# Fitting a nanobody to an archaeal Holliday junction resolvase

The nanobody covers two adjoining surfaces of a Holliday junction resolvase from an uncultured archaeon. One is a helical face where leucines lie among basic side chains. The other is an exposed strand edge where two glutamates flank a valine and a phenylalanine.

Target sequence: MNKIDIQRKRNDIRRLFKHSSGIHVNCIRINTGNTEEHERAKFDLCWRLQKLGHHFITEAEFEKGGRADLVNLDLGKCYEIVKSEGKKSIQLKQTKYPLPIEVFEI

Starting nanobody: QVQLVESGGGLVQAGGSLRLSCAASGFTGSILDVWWYRQAPGKEREWVAAIFDDEDGIWYADSVKGRFTISRDNAKNTVYLQMNSLKPEDTAVYYCNVLIKNRDGAGKFYWGQGTQVTVSA

The predicted pose of the binder on its target:
């Protein structure tokens, strides 16, 4: 896939999100409502994506509602970080989000 | 309990080749993503290569592009790192880091124990 096609894909995915989220490409935004453990795991995932040269947004709010911890704009995937107690809520999100969700347990 | 075993390290002369393996066992789910890292003495661990599940692709650090090839055999739950044209600066302990998805759908990263690669001038 050439550079123009990659950027088109990123832009198409970014259009799924509210402007207030979609403008923060490659910015790691902390959510103080989450535990430190959660935010450290989010940072690790972001750093991995940065090493791959992928673009991402964090705390990404969809235009149609809902929020993802992290979105990979190159792969079109949401990443959700959960403790074991939170797994059931992710099943509900998978029915509502327009992108596939990868779940990471901490 | 999940076990990851790296193998294939050793001593090789510059210009030589080695093939590292990372075999995963002790789980009921599937391997999603596999990352290779290395750490030379006195340096921070650095990323080398990654292979994702399905069509999500293969990625290399600039320092190894064209010399290293990552591959996987899902039937054996094993990932390989073919290292060609080895240089003394490739000397390090190599670690696999594997994202394993259990049957309830959540993924977790596990680290292998490491295998030593030494490239002599």
């Amino acid at each position: 896939m050439n550079k123009i096609d990659i950027q088109r894909k990123r832009n198409d995915i970014r259009r799924l999100f509210k402007h207030s989220s979609g403008i923060h490409v490659n910015c790691i935004r902390i959510n103080t409502g989450n535990t430190e453990e959660h935010e450290r795991a989010k940072f690790d995932l972001c750093w991995r994506l940065q090493k791959l040269g992928h673009h991402f947004i964090t705390e990404a709010e969809f235009e149609k509602g809902g929020r993802a911890d992290l979105v990979n704009l190159d792969l079109g995937k949401c990443y959700e970080i959960v403790k074991s107690e939170g797994k059931k809520s992710i099943q509900l999100k998978q029915t509502k989000y327009p992108l596939p969700i990868e779940v990471f347990e901490i | 309990q999940v076990q990851l075993v790296e193998s294939g390290g050793g001593l090789v002369q510059a210009g030589g080749s080695l093939r590292l393996s990372c075999a995963a066992s002790g789980f009921t789910g599937s391997i999603l993503d596999v990352w290779w890292y290395r750490q030379a003495p006195g340096k921070e661990r650095e990323w080398v290569a990654a292979i994702f599940d399905d069509e999500d692709g293969i990625w290399y650090a600039d320092s190894v592009k064209g010399r290293f090839t990552i591959s996987r055999d899902n039937a054996k739950n094993t990932v390989y790192l073919q290292m060609n044209s080895l240089k003394p600066e490739d000397t390090a302990v190599y670690y696999c880091n594997v994202l394993i998805k259990n049957r309830d759908g959540a993924g977790k990263f596990y680290w292998g124990q490491g295998t030593q690669v030494t490239v002599s001038a």

Numbering runs sequentially along each chain and follows no antibody scheme. All structures and shifts in binding are computed, not measured.

At the start, binder W35, W47, F52 and W59 surround target L52, while the binder's CDR3 loop pairs with the strand edge. Each mutant is made from, and compared with, the best design so far, called the template.

## G107S

Binder G107, in CDR3, forms backbone hydrogen bonds with target V103 and E105. For the G107S mutant, the predicted strength of binding grows, and it becomes the template. Serine keeps the same bonds. Being less flexible than glycine, it may help hold the loop in its pairing conformation.

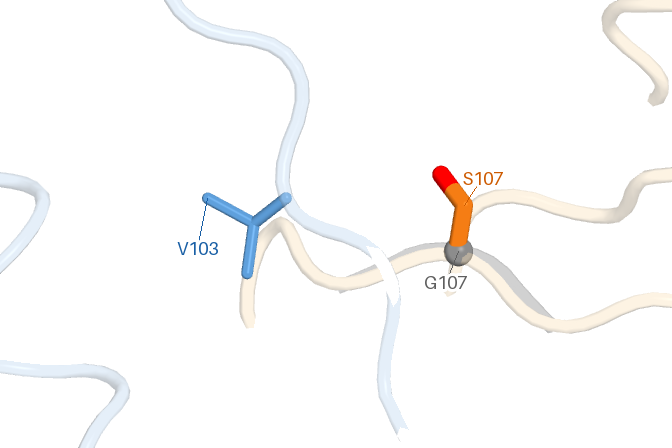
G107S beside target V103, with the old residue in gray, the new one in orange and the target in blue. The close-ups each come from a single predicted structure, whose polar contacts are dashed; only those that persist from model to model count as bonds in the text.

## D33E/F52L

In this template, D33 of CDR1 has no consistent partner, and F52 of CDR2 rests on target L52 and L75. By the model's reckoning, D33E/F52L is a stronger binder than the template, and both changes are kept. The new leucine retains only target L52, while E33 lies near the like charge of target E102. These contacts do not explain the gain, and neither change can be credited alone.

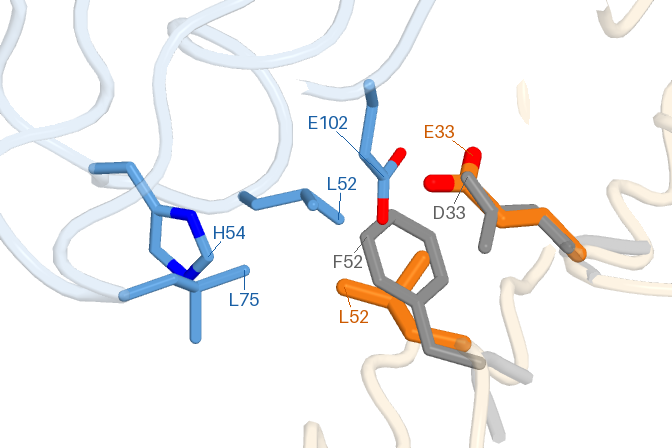
D33E/F52L with target L52, H54, L75 and E102.

## W35I

Binder W35, in CDR1, lies against target R48 and L52. W35I is predicted to make binding much weaker and is discarded. The mutant cannot be placed reliably on the target. Isoleucine probably lacks the breadth with which an indole ring covers an arginine and a leucine at once.

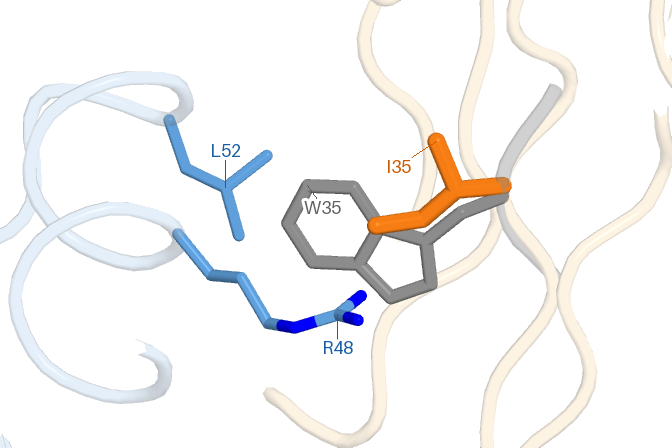
W35I laid onto the template's pose, with target R48 and L52.

## E33G/D104W

Binder E33 sits near target E102, while D104 in CDR3 forms a salt bridge with target K87, close to target E105. The computed interface of E33G/D104W is likely far worse than that of the template, which stays. No dependable binding mode emerges. The lost salt bridge, the added bulk or a looser CDR1 could each be responsible.

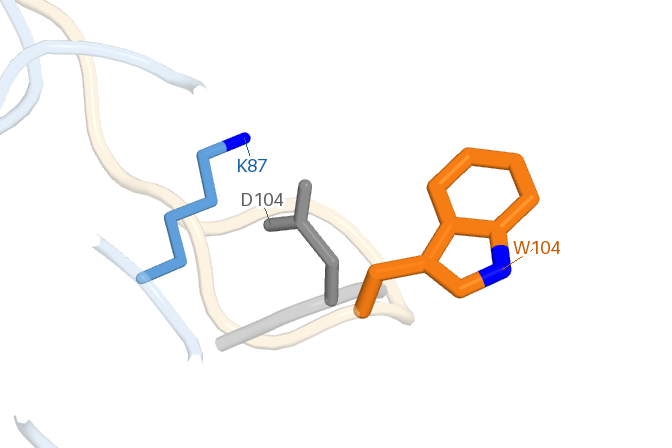
D104W laid onto the template's pose, with target K87.

## A106E

Binder A106 touches target K87. Relative to the template, predicted binding deteriorates sharply with A106E, and the change is dropped. The glutamate loses that contact and sits near target E105, suggesting repulsion between the two carboxylates.

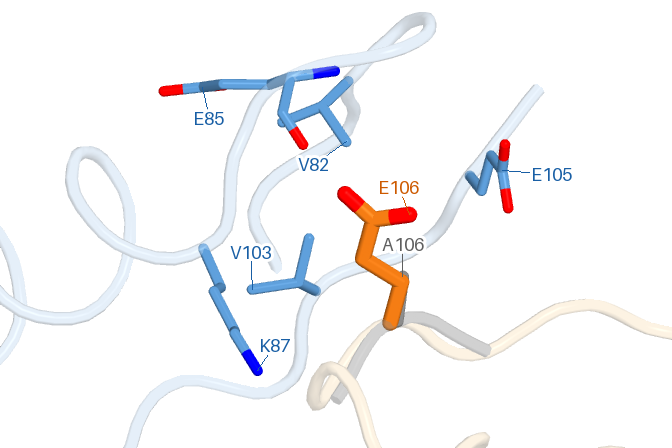
A106E among target V82, E85, K87, V103 and E105.

## S107I/K108N

Binder S107 pairs with the backbone of target V103 and E105, and binder K108 grazes the latter. For S107I/K108N, the predicted strength of binding shrinks greatly, so the template stands.

I107 keeps the pairing and presses against target E102, V103 and F104, and N108 hydrogen-bonds to target E105. Binder L99, however, loses target F104. The branched isoleucine may disturb the loop's fit, or the lysine's charge may be missed beside an acidic strand.

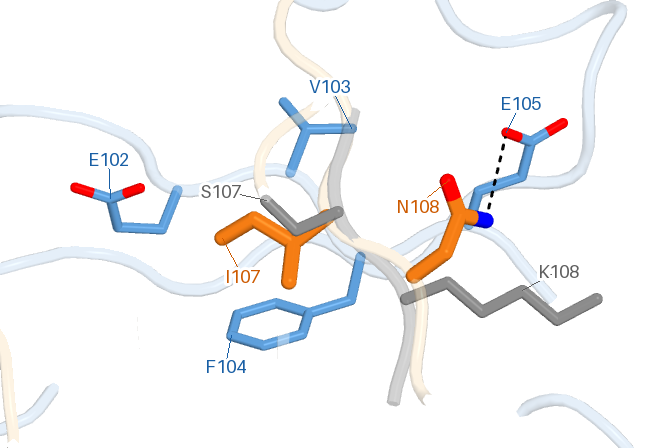
S107I/K108N along target E102, V103, F104 and E105.

## N97Q/L99P

In CDR3, N97 hydrogen-bonds to target R48 and L99 leans on target F104. The model rates N97Q/L99P a weaker binder than the template, and it is set aside. Glutamine preserves the hydrogen bond, but proline scarcely reaches target F104, and contacts shift further along the loop. Proline's short, rigid ring is a plausible cause, though it is not tested alone.

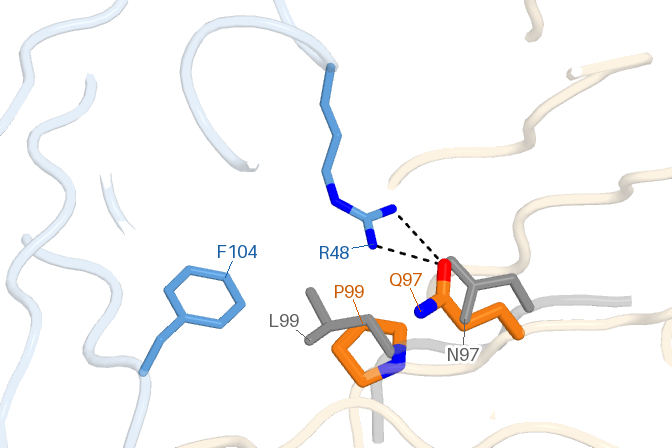
N97Q/L99P with target R48 and F104.

## D104E/A106R

Binder D104 and A106 both touch target K87, the aspartate through a salt bridge that also leaves it near target E105. D104E/A106R makes predicted binding stronger and becomes the template.

R106 lies along target E105, forms a salt bridge with it and hydrogen-bonds to the backbone of target E85. E104 only brushes target K87 and I90, and neither it nor binder E33 now sits close to a target acid. Taken with A106E, this suggests that position 106 faces a site suited to positive charge, although D104E may contribute.

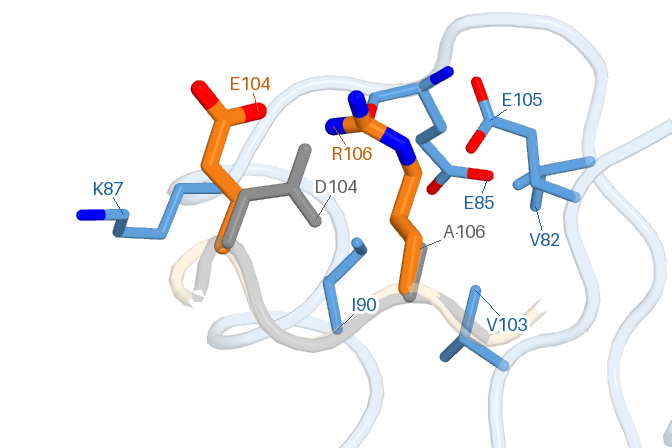
D104E/A106R with target E85, K87, I90 and E105.

## A50G/G105L

Binder A50 in CDR2 lightly touches target L52, as G105 in CDR3 does target V103. The modelled interface of A50G/G105L is likely worse than the template's, and neither change is kept. G50 has no regular contact, and L105 still only grazes target V103. Binder W47 and W59 shift their contacts, and binder D56 loses its salt bridge to target K77. Removing the alanine's methyl group may unsettle the neighbouring tryptophans.

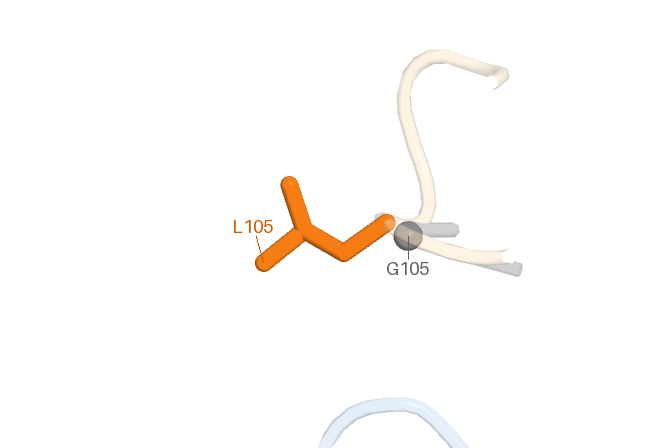
G105L, with no target residue near enough to be drawn.

## L52V/L99V

Binder L52 meets target L52, and binder L99 meets target F104. Against the template, computed binding deteriorates greatly with L52V/L99V, which is rejected. Both valines keep those partners, but binder D56 loses target L75 and K77. Shorter side chains may maintain their contacts only by pulling the surrounding interface out of place.

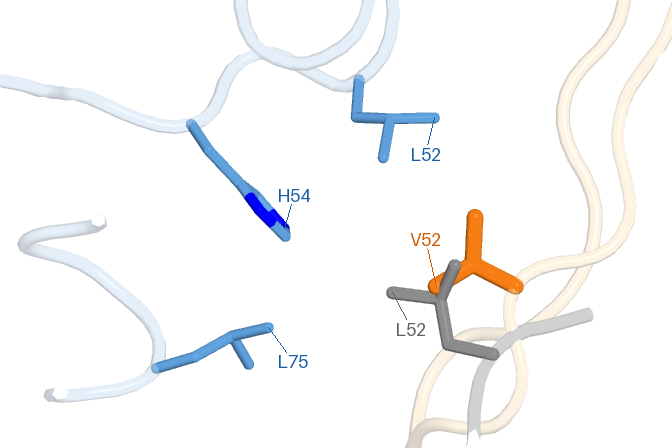
Binder L52V with target L52, H54 and L75.

## L32Y/E104W

Binder L32 skims target E102, and binder E104 skims target K87 and I90. For L32Y/E104W, the expected strength of binding shrinks, and the template is retained. Y32 remains marginal, and W104 finds no steady partner. Both mutants with tryptophan at 104 fare poorly, hinting that a large ring has nowhere to settle there, though each carries a second change.

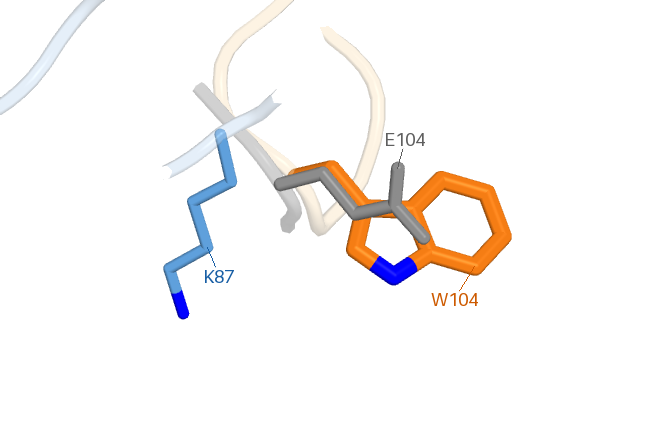
E104W with target K87.

## F109Y

Binder F109, in CDR3, lies against target R48 and F104. By the model's reckoning, F109Y is about as good a binder as the template, which is kept. Tyrosine holds both contacts and also reaches target L45. The aromatic ring seems to be what matters, with the hydroxyl merely tolerated.

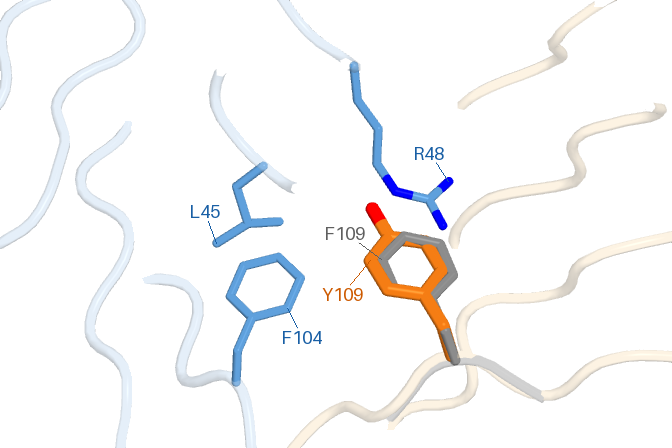
F109Y with target L45, R48 and F104.

## R106V/S107T

Binder R106 engages target E85 and E105, while S107 adds a hydrogen bond with target E102 to its backbone pairing. R106V/S107T makes modelled binding weaker and is not adopted. Valine touches target E105 but forms neither the salt bridge nor the bond to target E85. Threonine keeps the pairing but trades target E102 for a bond to the target V103 backbone. Lost charge at 106 and branching at 107 are both plausible costs.

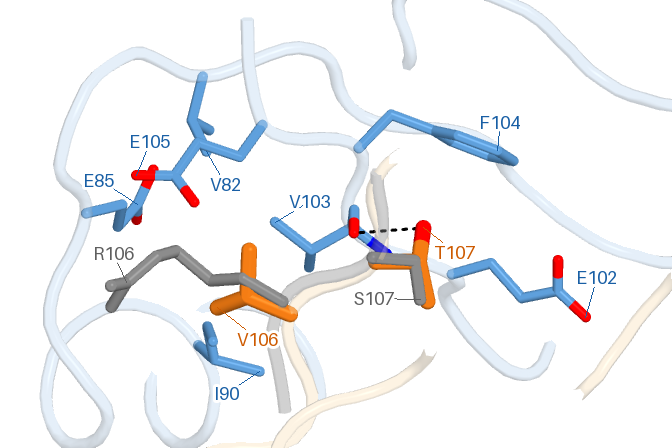
R106V/S107T with target E85, E102, V103 and E105.

## L99R

Binder L99 rests on target F104. The predicted interface of L99R is likely on a par with the template's, so leucine stays. Arginine still covers target F104 and adds a salt bridge to target E102. Its long stem apparently substitutes for leucine, while the ion pair may only repay the cost of shedding water.

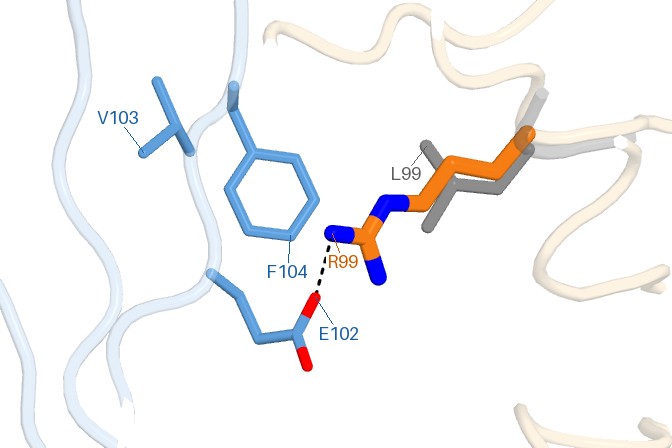
L99R with target E102, V103 and F104.

## S30R/L32T

In CDR1, S30 has no lasting contact and L32 just reaches target E102. Relative to the template, predicted binding persists essentially unchanged with S30R/L32T, and the changes are not carried forward. Neither new residue engages the target. Binder D54 replaces D56 against target L75 and K77, and binder Y37 hydrogen-bonds to target R48, perhaps offsetting the lost D56 salt bridge.

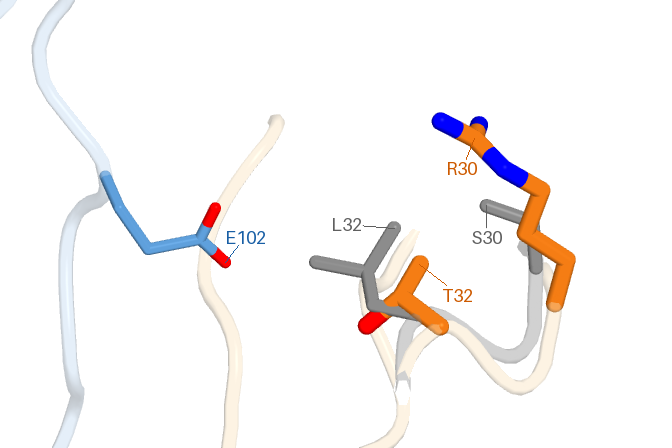
S30R/L32T with target E102.

## R106K/F109W

Binder R106 bonds to target E85 and E105, and binder F109 spans target R48 and F104. For R106K/F109W, the computed strength of binding stays about level, and the template remains. Lysine reproduces the arginine's interactions and also touches target I90, while tryptophan keeps the phenylalanine's partners. Chemical class appears to count for more than exact shape at these positions.

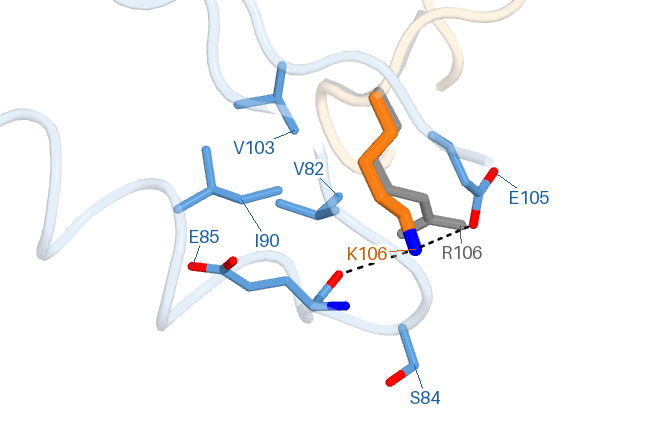
R106K with target E85, I90 and E105.

## D33E/F52L/D104E/A106R/G107S

The best design combines G107S, D33E/F52L and D104E/A106R. It is predicted to bind far better than the starting nanobody, through a confidently modelled interface.

Final nanobody: QVQLVESGGGLVQAGGSLRLSCAASGFTGSILEVWWYRQAPGKEREWVAAILDDEDGIWYADSVKGRFTISRDNAKNTVYLQMNSLKPEDTAVYYCNVLIKNREGRSKFYWGQGTQVTVSA

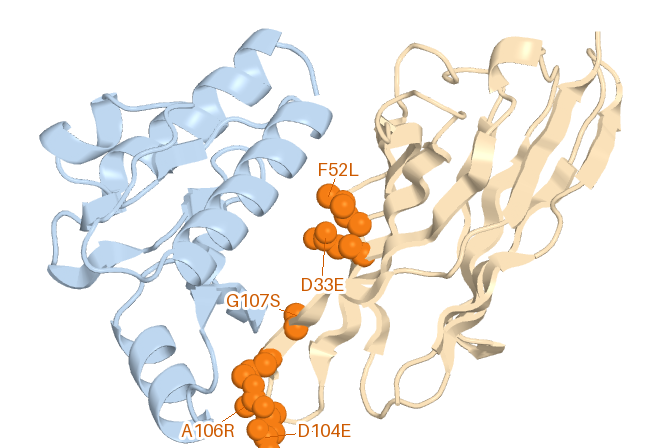
The final complex, with the target in pale blue, the binder in pale orange and the side chains that differ from the start as orange spheres.

## What the target asks of a binder

On the helical face, the predictions favor a hydrophobic enclosure of target L52 by binder W35, W47, L52 and W59, with the most direct evidence for the broad ring at 35. Polar contacts border it, from binder N97 to target R48 and from binder D56 to target K77.

Along the strand, they favor serine at binder position 107 for backbone pairing, and arginine or lysine at 106 opposite target E105. Target F104 is best covered by an aromatic ring at 109 together with a side chain of sufficient reach, leucine or arginine, at 99.

The predictions argue most clearly against isoleucine at binder position 35 and glutamate at 106. Less certainly, because these changes come in pairs, they also disfavor tryptophan at 104, β-branched residues at 107, valine at 52 or 106, and valine or proline at 99.